Redesigning a minibinder for a 2-hydroxyacid dehydrogenase

The target is a D-isomer specific 2-hydroxyacid dehydrogenase family protein from Paracoccaceae, possibly a single domain of it.

Target sequence: MTVLGLGELGSACAKMLAALNFRVTGWSRTPKSLPGIRCLSGEAGLSQALAEAEILVLLMPFTAETGNLLNADRIALMPAGAVVINPGRGPLIDDTALLAALDSGHLSNATLDVFRVEPLPADHPFWAHPGVTVTPHIAAETYPETAAVVVAENIRRAEAGEPLLYLVDRGRGY

Starting binder: SDFLFLDADLLEKIKEVLKMVEDGASDEDVREAAEKAFKEFDKQFPKDGDSPDGRDVRRLKRVLLEQIVEAILRRRR

In silico complex, binder last:
């Protein structure tokens, strides 16, 4: 498992993942040391961190330097069948490059809670893409428009016989 | 401190959920076990309106654990 970004939030998450018995590699722009975590830094460290990232977690801040950090060239460094998880900031990922890698099968799936444009537009290809899991827990609470898009997507999923987002079982969910 | 033990309770529950995945439990059983763990955590640590951008470390950890469980389930399909 690879965590990009070892600020306060990223290092706390990396320590949690190590406590769950994941083998964690962390990356930061400048050198860092965390007990029980292999820490890489700089451009050479980023390439190596990505090359071993069977599961990639993005927890760096969005800046002019981190925009589209996960682009086509960097995705290509990742192992075949790798997974991308983004609970951090939407603009860290080049959406076109991500979709292309999911379409080719190079990436097996992406689990996304954050997006380049929020609320995620109803016509955005992420909603229906079989390799993308949208987890709008934070977005649904902040943006009422996202709640409406979730309902519309659930109508489409019901018509296609697909599992619903935010399924509430009345006999269980109260 | 007792504060650290509250985080350890969620982590222990998620370790059990990850064990269920390793043992070949169905996606539905895994999601149900994970959902139960998260609901209990959310009862003990309800969302605090005092966090101006929702970047509470505890909440971020909770969201990340949910994303990891779902990603692992989809990867094994």
């Amino acid at each position: 498992m690879t965590v990009l970004g070892l600020g306060e939030l990223g290092s706390a998450c990396a320590k949690m993942l190590a406590a769950l018995n994941f083998r964690v590699t962390g990356w930061s722009r400048t050198p860092k040391s965390l007990p029980g975590i292999r820490c890489l830094s700089g451009e050479a460290g980023l390439s190596q961190a990505l090359a071993e990232a069977e599961i990639l977690v993005l927890l760096m801040p969005f800046t002019a330097e981190t925009g589209n950090l996960l682009n086509a060239d960097r995705i290509a460094l990742m192992p075949a069948g790798a997974v991308v998880i983004n609970p951090g900031r939407g603009p860290l990922i080049d959406d076109t490059a991500l979709l292309a890698a999911l379409d080719s099968g190079h990436l097996s799936n992406a689990t996304l809670d954050v997006f380049r444009v929020e609320p995620l537009p109803a016509d955005h290809p992420f909603w229906a893409h079989p390799g993308v899991t949208v987890t709008p827990h934070i977005a649904a609470e902040t943006y009422p428009e996202t709640a409406a898009v979730v309902v519309a997507e659930n109508i489409r999923r019901a018509e296609a016989g697909e599992p619903l987002l935010y399924l509430v079982d009345r006999g269980r969910g109260y | 401190s007792d504060f650290l033990f509250l985080d350890a309770d969620l982590l222990e529950k998620i370790k059990e959920v990850l064990k269920m995945v390793e043992d070949g439990a169905s996606d539905e059983d895994v999601r149900e076990a994970a959902e139960k763990a998260f609901k209990e955590f959310d009862k003990q640590f309800p969302k605090d309106g005092d966090s101006p951008d929702g970047r509470d470390v505890r909440r971020l950890k909770r969201v990340l654990l949910e994303q990891i469980v779902e990603a692992i389930l989809r990867r094994r399909r």

All structures and effects on binding here are a model's predictions, presumably reasonable but not measured.

What do Glu32Tyr, Lys39Arg and Leu65Ala do to the starting binder, our first baseline? Glu32 and Lys39, in helix 2, have no steady partners, while Leu65, in helix 3, rests on target Met16. Predicted binding is far weaker, with no reliable placement of the binder. Lost cover over Met16 may contribute, but the changes cannot be separated.

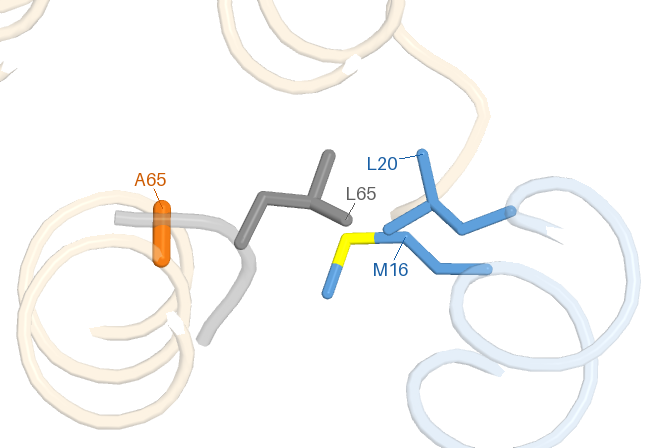
Leu65Ala near target Met16 and Leu20, with the old side chain gray, the new one orange and target residues blue. Dashes in these pictures mark polar contacts in a single prediction; the text counts only contacts that most of the models share.

How does the baseline respond to Leu11Phe, Glu66Phe and Ile68Leu? Leu11, in helix 1, touches target Met16 and Leu20. In helix 3, Glu66 hydrogen-bonds to target His137 and Ile68 meets target Leu17. The score is about level, and the baseline stays. The binder shifts: Phe11 adds target Ala19, Phe66 reaches target Thr135, Tyr166 and Tyr174, and Leu68 meets target Phe22. Losses elsewhere, including binder Arg59's salt bridge to target Glu141, may offset these gains.

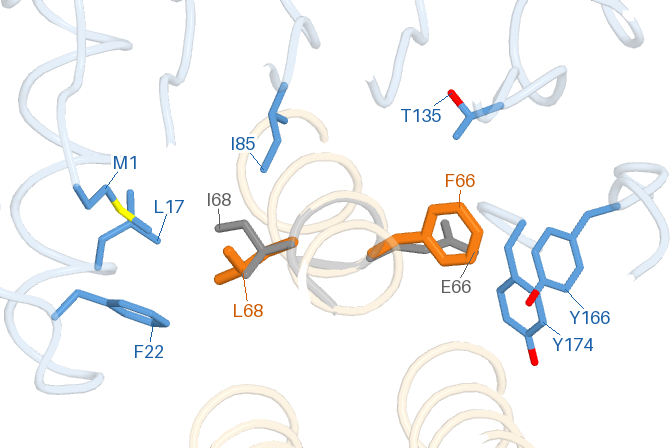
Glu66Phe and Ile68Leu with target Leu17, Phe22, Thr135, Tyr166 and Tyr174.

What about Leu60Met, Val63Lys and Glu66Ala, all in helix 3? Leu60 lies against target Leu9, Cys13 and Leu59, Val63 against target Ile138, and Glu66 bonds to target His137. The combination is computed to be favorable and becomes the baseline. Met60 keeps leucine's partners and adds target Pro87. Lys63 hydrogen-bonds to the Pro87 backbone and forms a salt bridge with target Asp113, while Ala66 has no steady contact. The longer side chains plausibly outweigh the lost His137 bond, though no single change can take the credit.

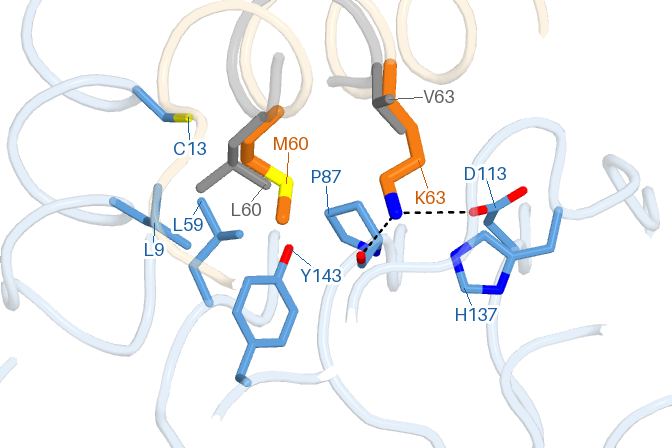
Leu60Met and Val63Lys with target Leu9, Cys13, Leu59, Pro87 and Asp113.

Where do Leu18Ser, Asp56Lys and Arg59Tyr lead? Leu18, in helix 1, contacts target Phe22, while Asp56 and Arg59, in helix 3, only graze target Leu9 and Glu141, respectively. This variant is predicted to bind far worse and has no trustworthy placement, so the baseline stands. A small polar serine probably covers Phe22 poorly, but the other changes could also be responsible.

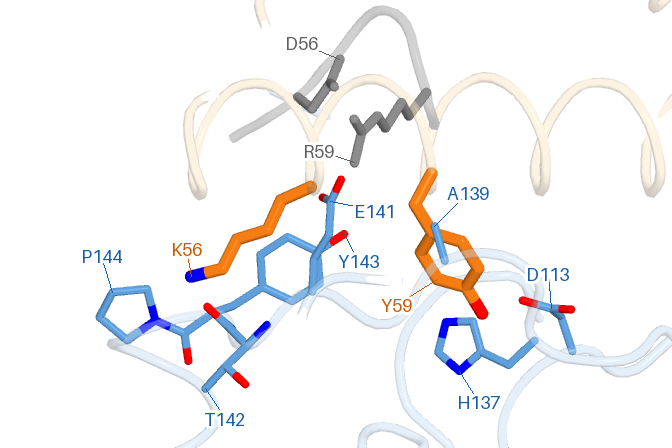
Arg59Tyr and Asp56Lys, laid onto the baseline's pose, near target His137, Glu141 and Tyr143.

What does Ile68Leu do alone? In the baseline, this helix 3 isoleucine touches target Met1 and Leu17. The change is expected to help and is carried forward. Leu68 settles against target Phe22 and Ile85. Leucine is the same size as isoleucine but branches farther from the backbone, which seems to suit this hydrophobic hollow. Its earlier appearance in a neutral combination shows that a group's outcome need not describe each member.

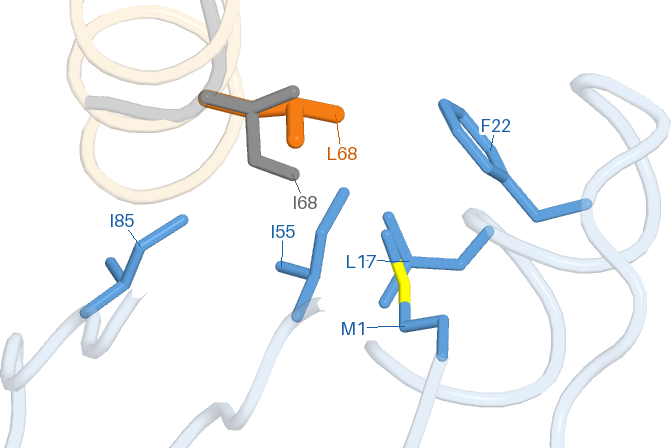
Ile68Leu among target Met1, Leu17, Phe22 and Ile85.

Does Arg75Lys matter? Arg75, near the end of helix 3, lies across target Ile55 and Val83. Predicted binding is essentially unchanged, and arginine stays. The binder shifts, and Lys75 keeps Val83 while hydrogen-bonding to the backbone of target Gly81. Both residues offer a long nonpolar stem with a positive tip, which may make them interchangeable here.

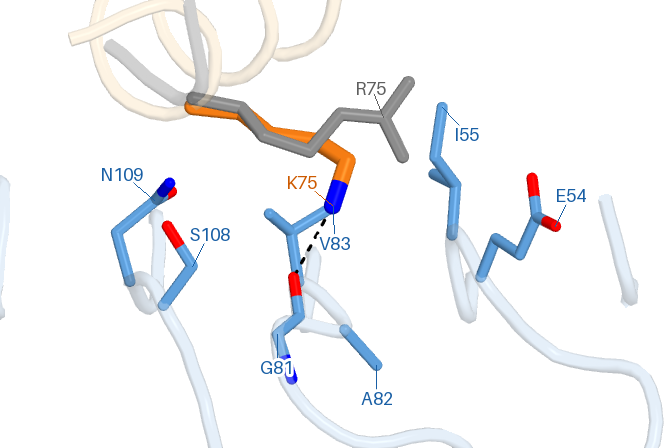
Arg75Lys with target Ile55, Gly81 and Val83.

What follows from Leu64Trp? Leu64, midway along helix 3, sits among target Cys13, Met16, Leu17 and Val57. The variant is far inferior by the score and is dropped. The model finds no dependable arrangement for the complex. Tryptophan is hydrophobic too, but its rigid double ring is probably too large for this pocket.

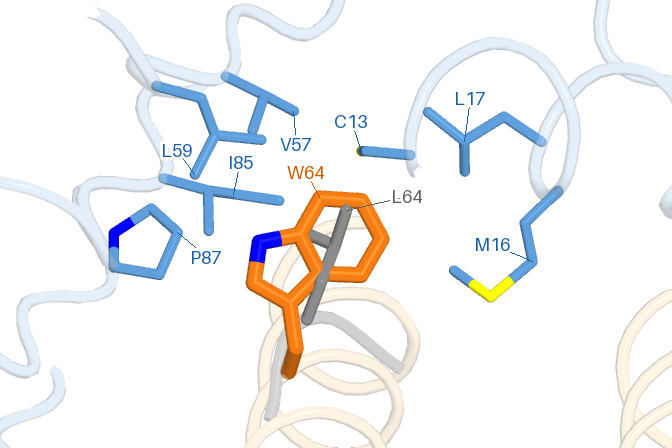
Leu64Trp with target Cys13, Met16, Leu17 and Val57.

How do Val57Ser, Met60Asp and Arg75Glu fare together? Along helix 3, binder Val57 touches target Glu8 and Leu9, Met60 touches target Leu9, Cys13, Leu59 and Pro87, and Arg75 touches target Ile55 and Val83. The step is computed to be highly unfavorable, with no settled placement, and the baseline holds. Aspartate at 60 would bury a charge among nonpolar residues, a plausible cause, although none of these changes is tested alone.

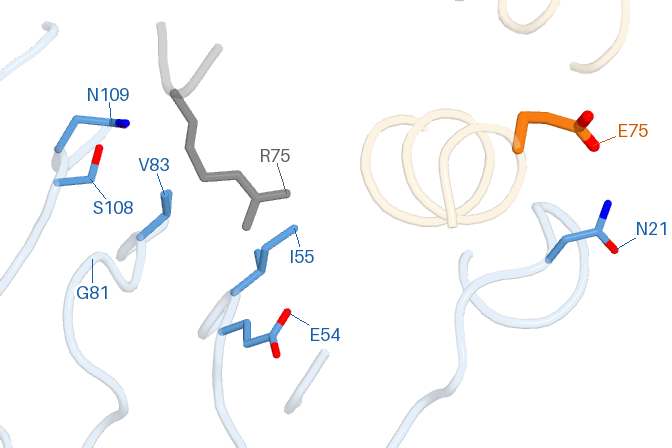
Arg75Glu, laid onto the baseline's pose, near target Glu54, Ile55 and Val83.

What happens with Leu11Phe, Leu65Met and Leu68Ala? Leu11, in helix 1, covers target Met16 and Leu20. In helix 3, Leu65 also covers Met16, and Leu68 meets target Phe22 and Ile85. The set is expected to hurt greatly and is discarded. No convincing complex emerges. Phe11 appeared earlier in a neutral step, so suspicion leans toward the other changes, especially alanine, which would leave the hollow at 68 underfilled.

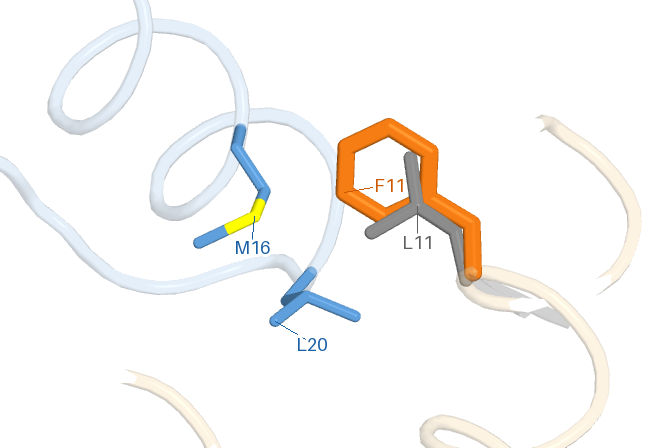
Leu11Phe, laid onto the baseline's pose, beside target Met16 and Leu20.

And Leu11Ala with Val57Ile and Gln67Met? Leu11 again starts on target Met16 and Leu20. In helix 3, binder Val57 touches target Glu8 and Leu9, and Gln67 touches target Ile85, Pro87 and Thr111. The variant is predicted to bind about as well, so the baseline remains. With the binder shifted, Ala11 only brushes Leu20, Ile57 keeps Leu9, and Met67 extends to target Leu112 and Asp113. Added packing at 67 may balance the loss at 11.

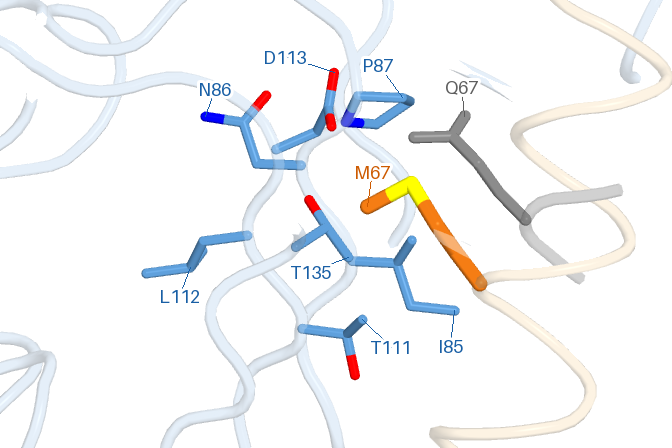
Gln67Met with target Ile85, Pro87, Thr111, Leu112 and Asp113.

What is the effect of Leu64Glu? This helix 3 leucine occupies the pocket lined by target Cys13, Met16, Leu17 and Val57. Predicted binding is much weaker, and leucine is retained. The binder has no credible placement. Glutamate would give up water around its charge with no opposite charge to meet it. Taken with the tryptophan result, this suggests that the pocket selects for both size and nonpolar character.

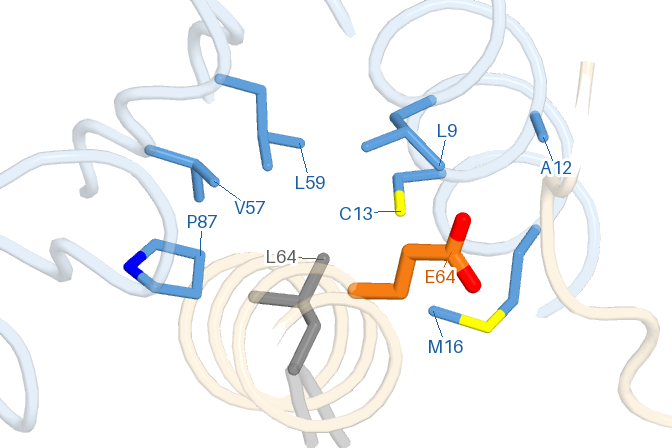
Leu64Glu, laid onto the baseline's pose, among target Cys13, Met16 and Val57.

How does Glu35Arg compare? Glu35, in helix 2, makes only glancing contact with target Arg172. The variant is superior by the score and becomes the baseline. Arg35 hydrogen-bonds to the backbone of target Gly171 and lies against target Gly173. Its neighbors engage too, Arg31 with target Arg172, and Ala34 and Phe38 with target Tyr174, although Leu11 leaves target Met16. Arginine's reach and hydrogen-bond donors suit exposed backbone, and probably help secure the target's tail against helix 2.

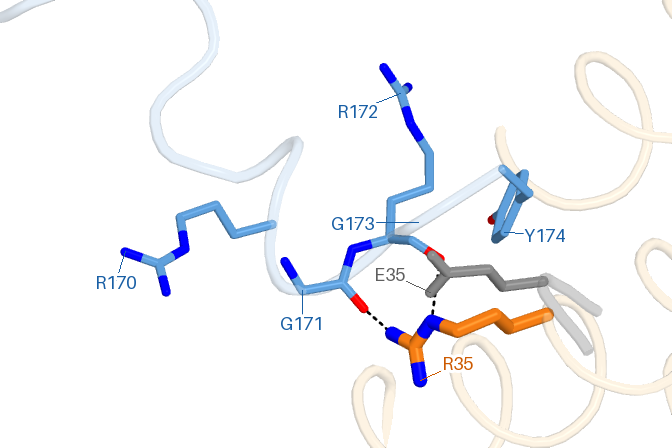
Glu35Arg beside target Gly171, Arg172, Gly173 and Tyr174.

What comes of Glu70Tyr? Glu70, in helix 3, rests against target Arg172 and hydrogen-bonds to target Tyr174. The change is predicted to make binding far worse and is not kept. Tyr70 contacts target Thr133 instead, and binder Arg31, Ala34 and Arg35 lose packing against the tail. Glutamate appears to hold that segment in a way a bulky neutral ring cannot.

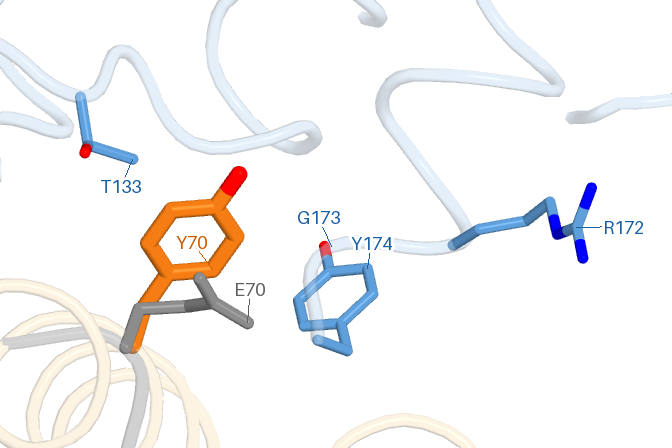
Glu70Tyr with target Thr133, Arg172 and Tyr174.

Does Pro46Ala make a difference? Pro46 lies in the loop between helices 2 and 3, without a steady target partner. Its replacement is computed to be roughly neutral, and proline stays. Ala46 has no steady partner either, which probably explains the result. Binder Arg35 stops packing against target Gly173, at no evident cost.

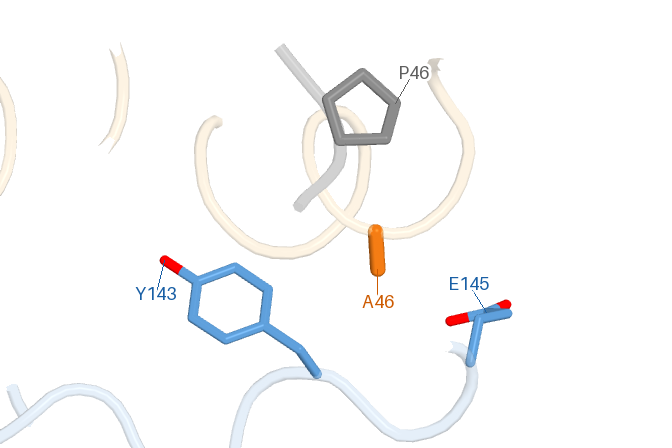
Pro46Ala with target Tyr143 and Glu145.

What does Ala71Phe bring? Ala71, in helix 3, touches target Ile85, and its backbone hydrogen-bonds to target Asn109. The change is expected to hurt badly, so alanine remains. Phe71 reaches target Ile55, Val83 and Ile85, but binder Leu18 loses target Phe22, Leu68 loses Ile85, and Arg75 loses Val83. The ring seems to act as a wedge, making its own contacts at the expense of others.

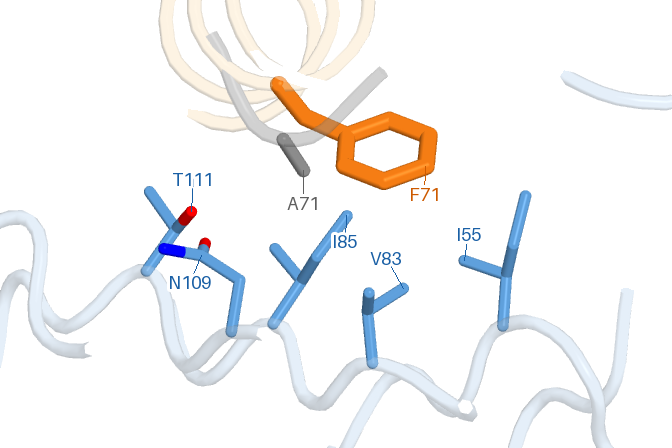
Ala71Phe with target Ile55, Val83, Ile85 and Asn109.

How does Leu11Arg turn out? In the present baseline, this helix 1 leucine touches target Leu20. Predicted binding is weaker, and the baseline is unchanged. Arg11 keeps Leu20 and adds target Ala19, while binder Arg74 loses its packing on target Asn109. Phenylalanine and alanine both appeared here in neutral combinations, so an unpaired charge beside a nonpolar patch is a likelier problem than size.

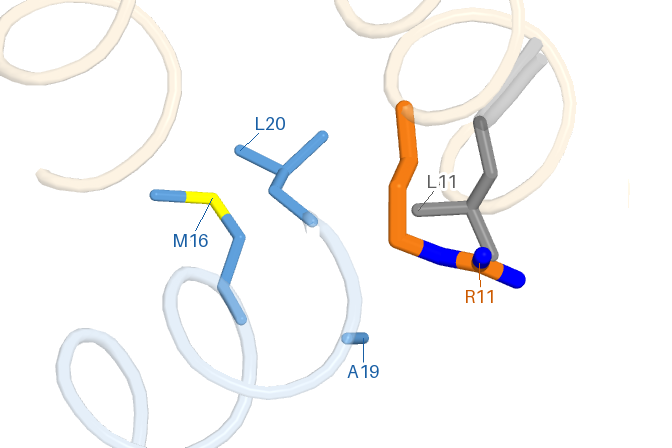
Leu11Arg near target Met16, Ala19 and Leu20.

What about Leu65Ile? Leu65, in helix 3, lies on target Met16. The variant is inferior by the score, and leucine is kept. Ile65 still touches Met16, so the local contacts do not explain the drop. Branching next to the backbone may disturb the helix or its packing, and binder Arg31 and Arg35 do lose packing against the target's tail.

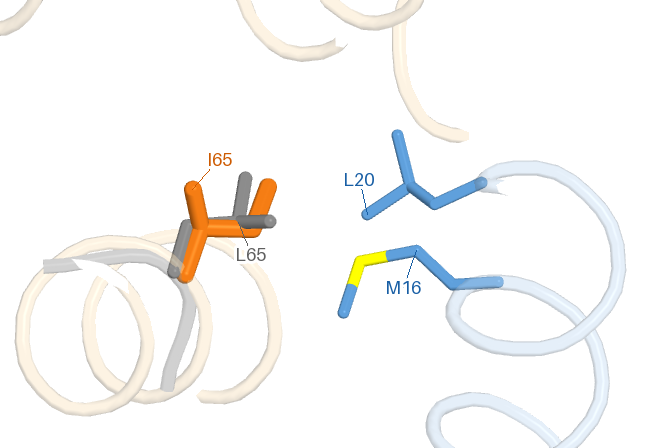
Leu65Ile beside target Met16 and Leu20.

The best design carries Glu35Arg, Leu60Met, Val63Lys, Glu66Ala and Ile68Leu. It is predicted to bind far better than the starting design, with a confidently modelled interface.

Final binder: SDFLFLDADLLEKIKEVLKMVEDGASDEDVREAARKAFKEFDKQFPKDGDSPDGRDVRRMKRKLLAQLVEAILRRRR

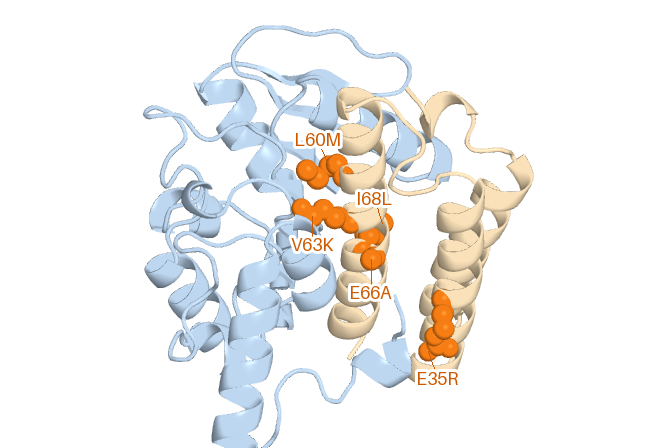
The whole final complex, with the target pale blue, the binder pale orange and side chains that differ from the start as orange spheres.

The predictions favor a closely fitted nonpolar face on binder helix 3: leucine at 64 in the pocket by target Cys13 and Leu17, leucine at 65 over target Met16, leucine at 68 against target Phe22 and Ile85, and a small residue at 71. Met60 and Lys63, supported only together with Ala66, supply flexible packing by target Pro87 and a positive partner for target Asp113. In helix 1, Leu11, Ile14 and Leu18 cover target Leu20 and Phe22, with 11 apparently tolerating different nonpolar sizes. At the target's tail, the predictions favor arginine at 35 to bond with the backbone and glutamate at 70 beside target Arg172 and Tyr174. They disfavor large rings at 64, 70 and 71, glutamate at 64, arginine at 11, and isoleucine in place of leucine at 65 or 68.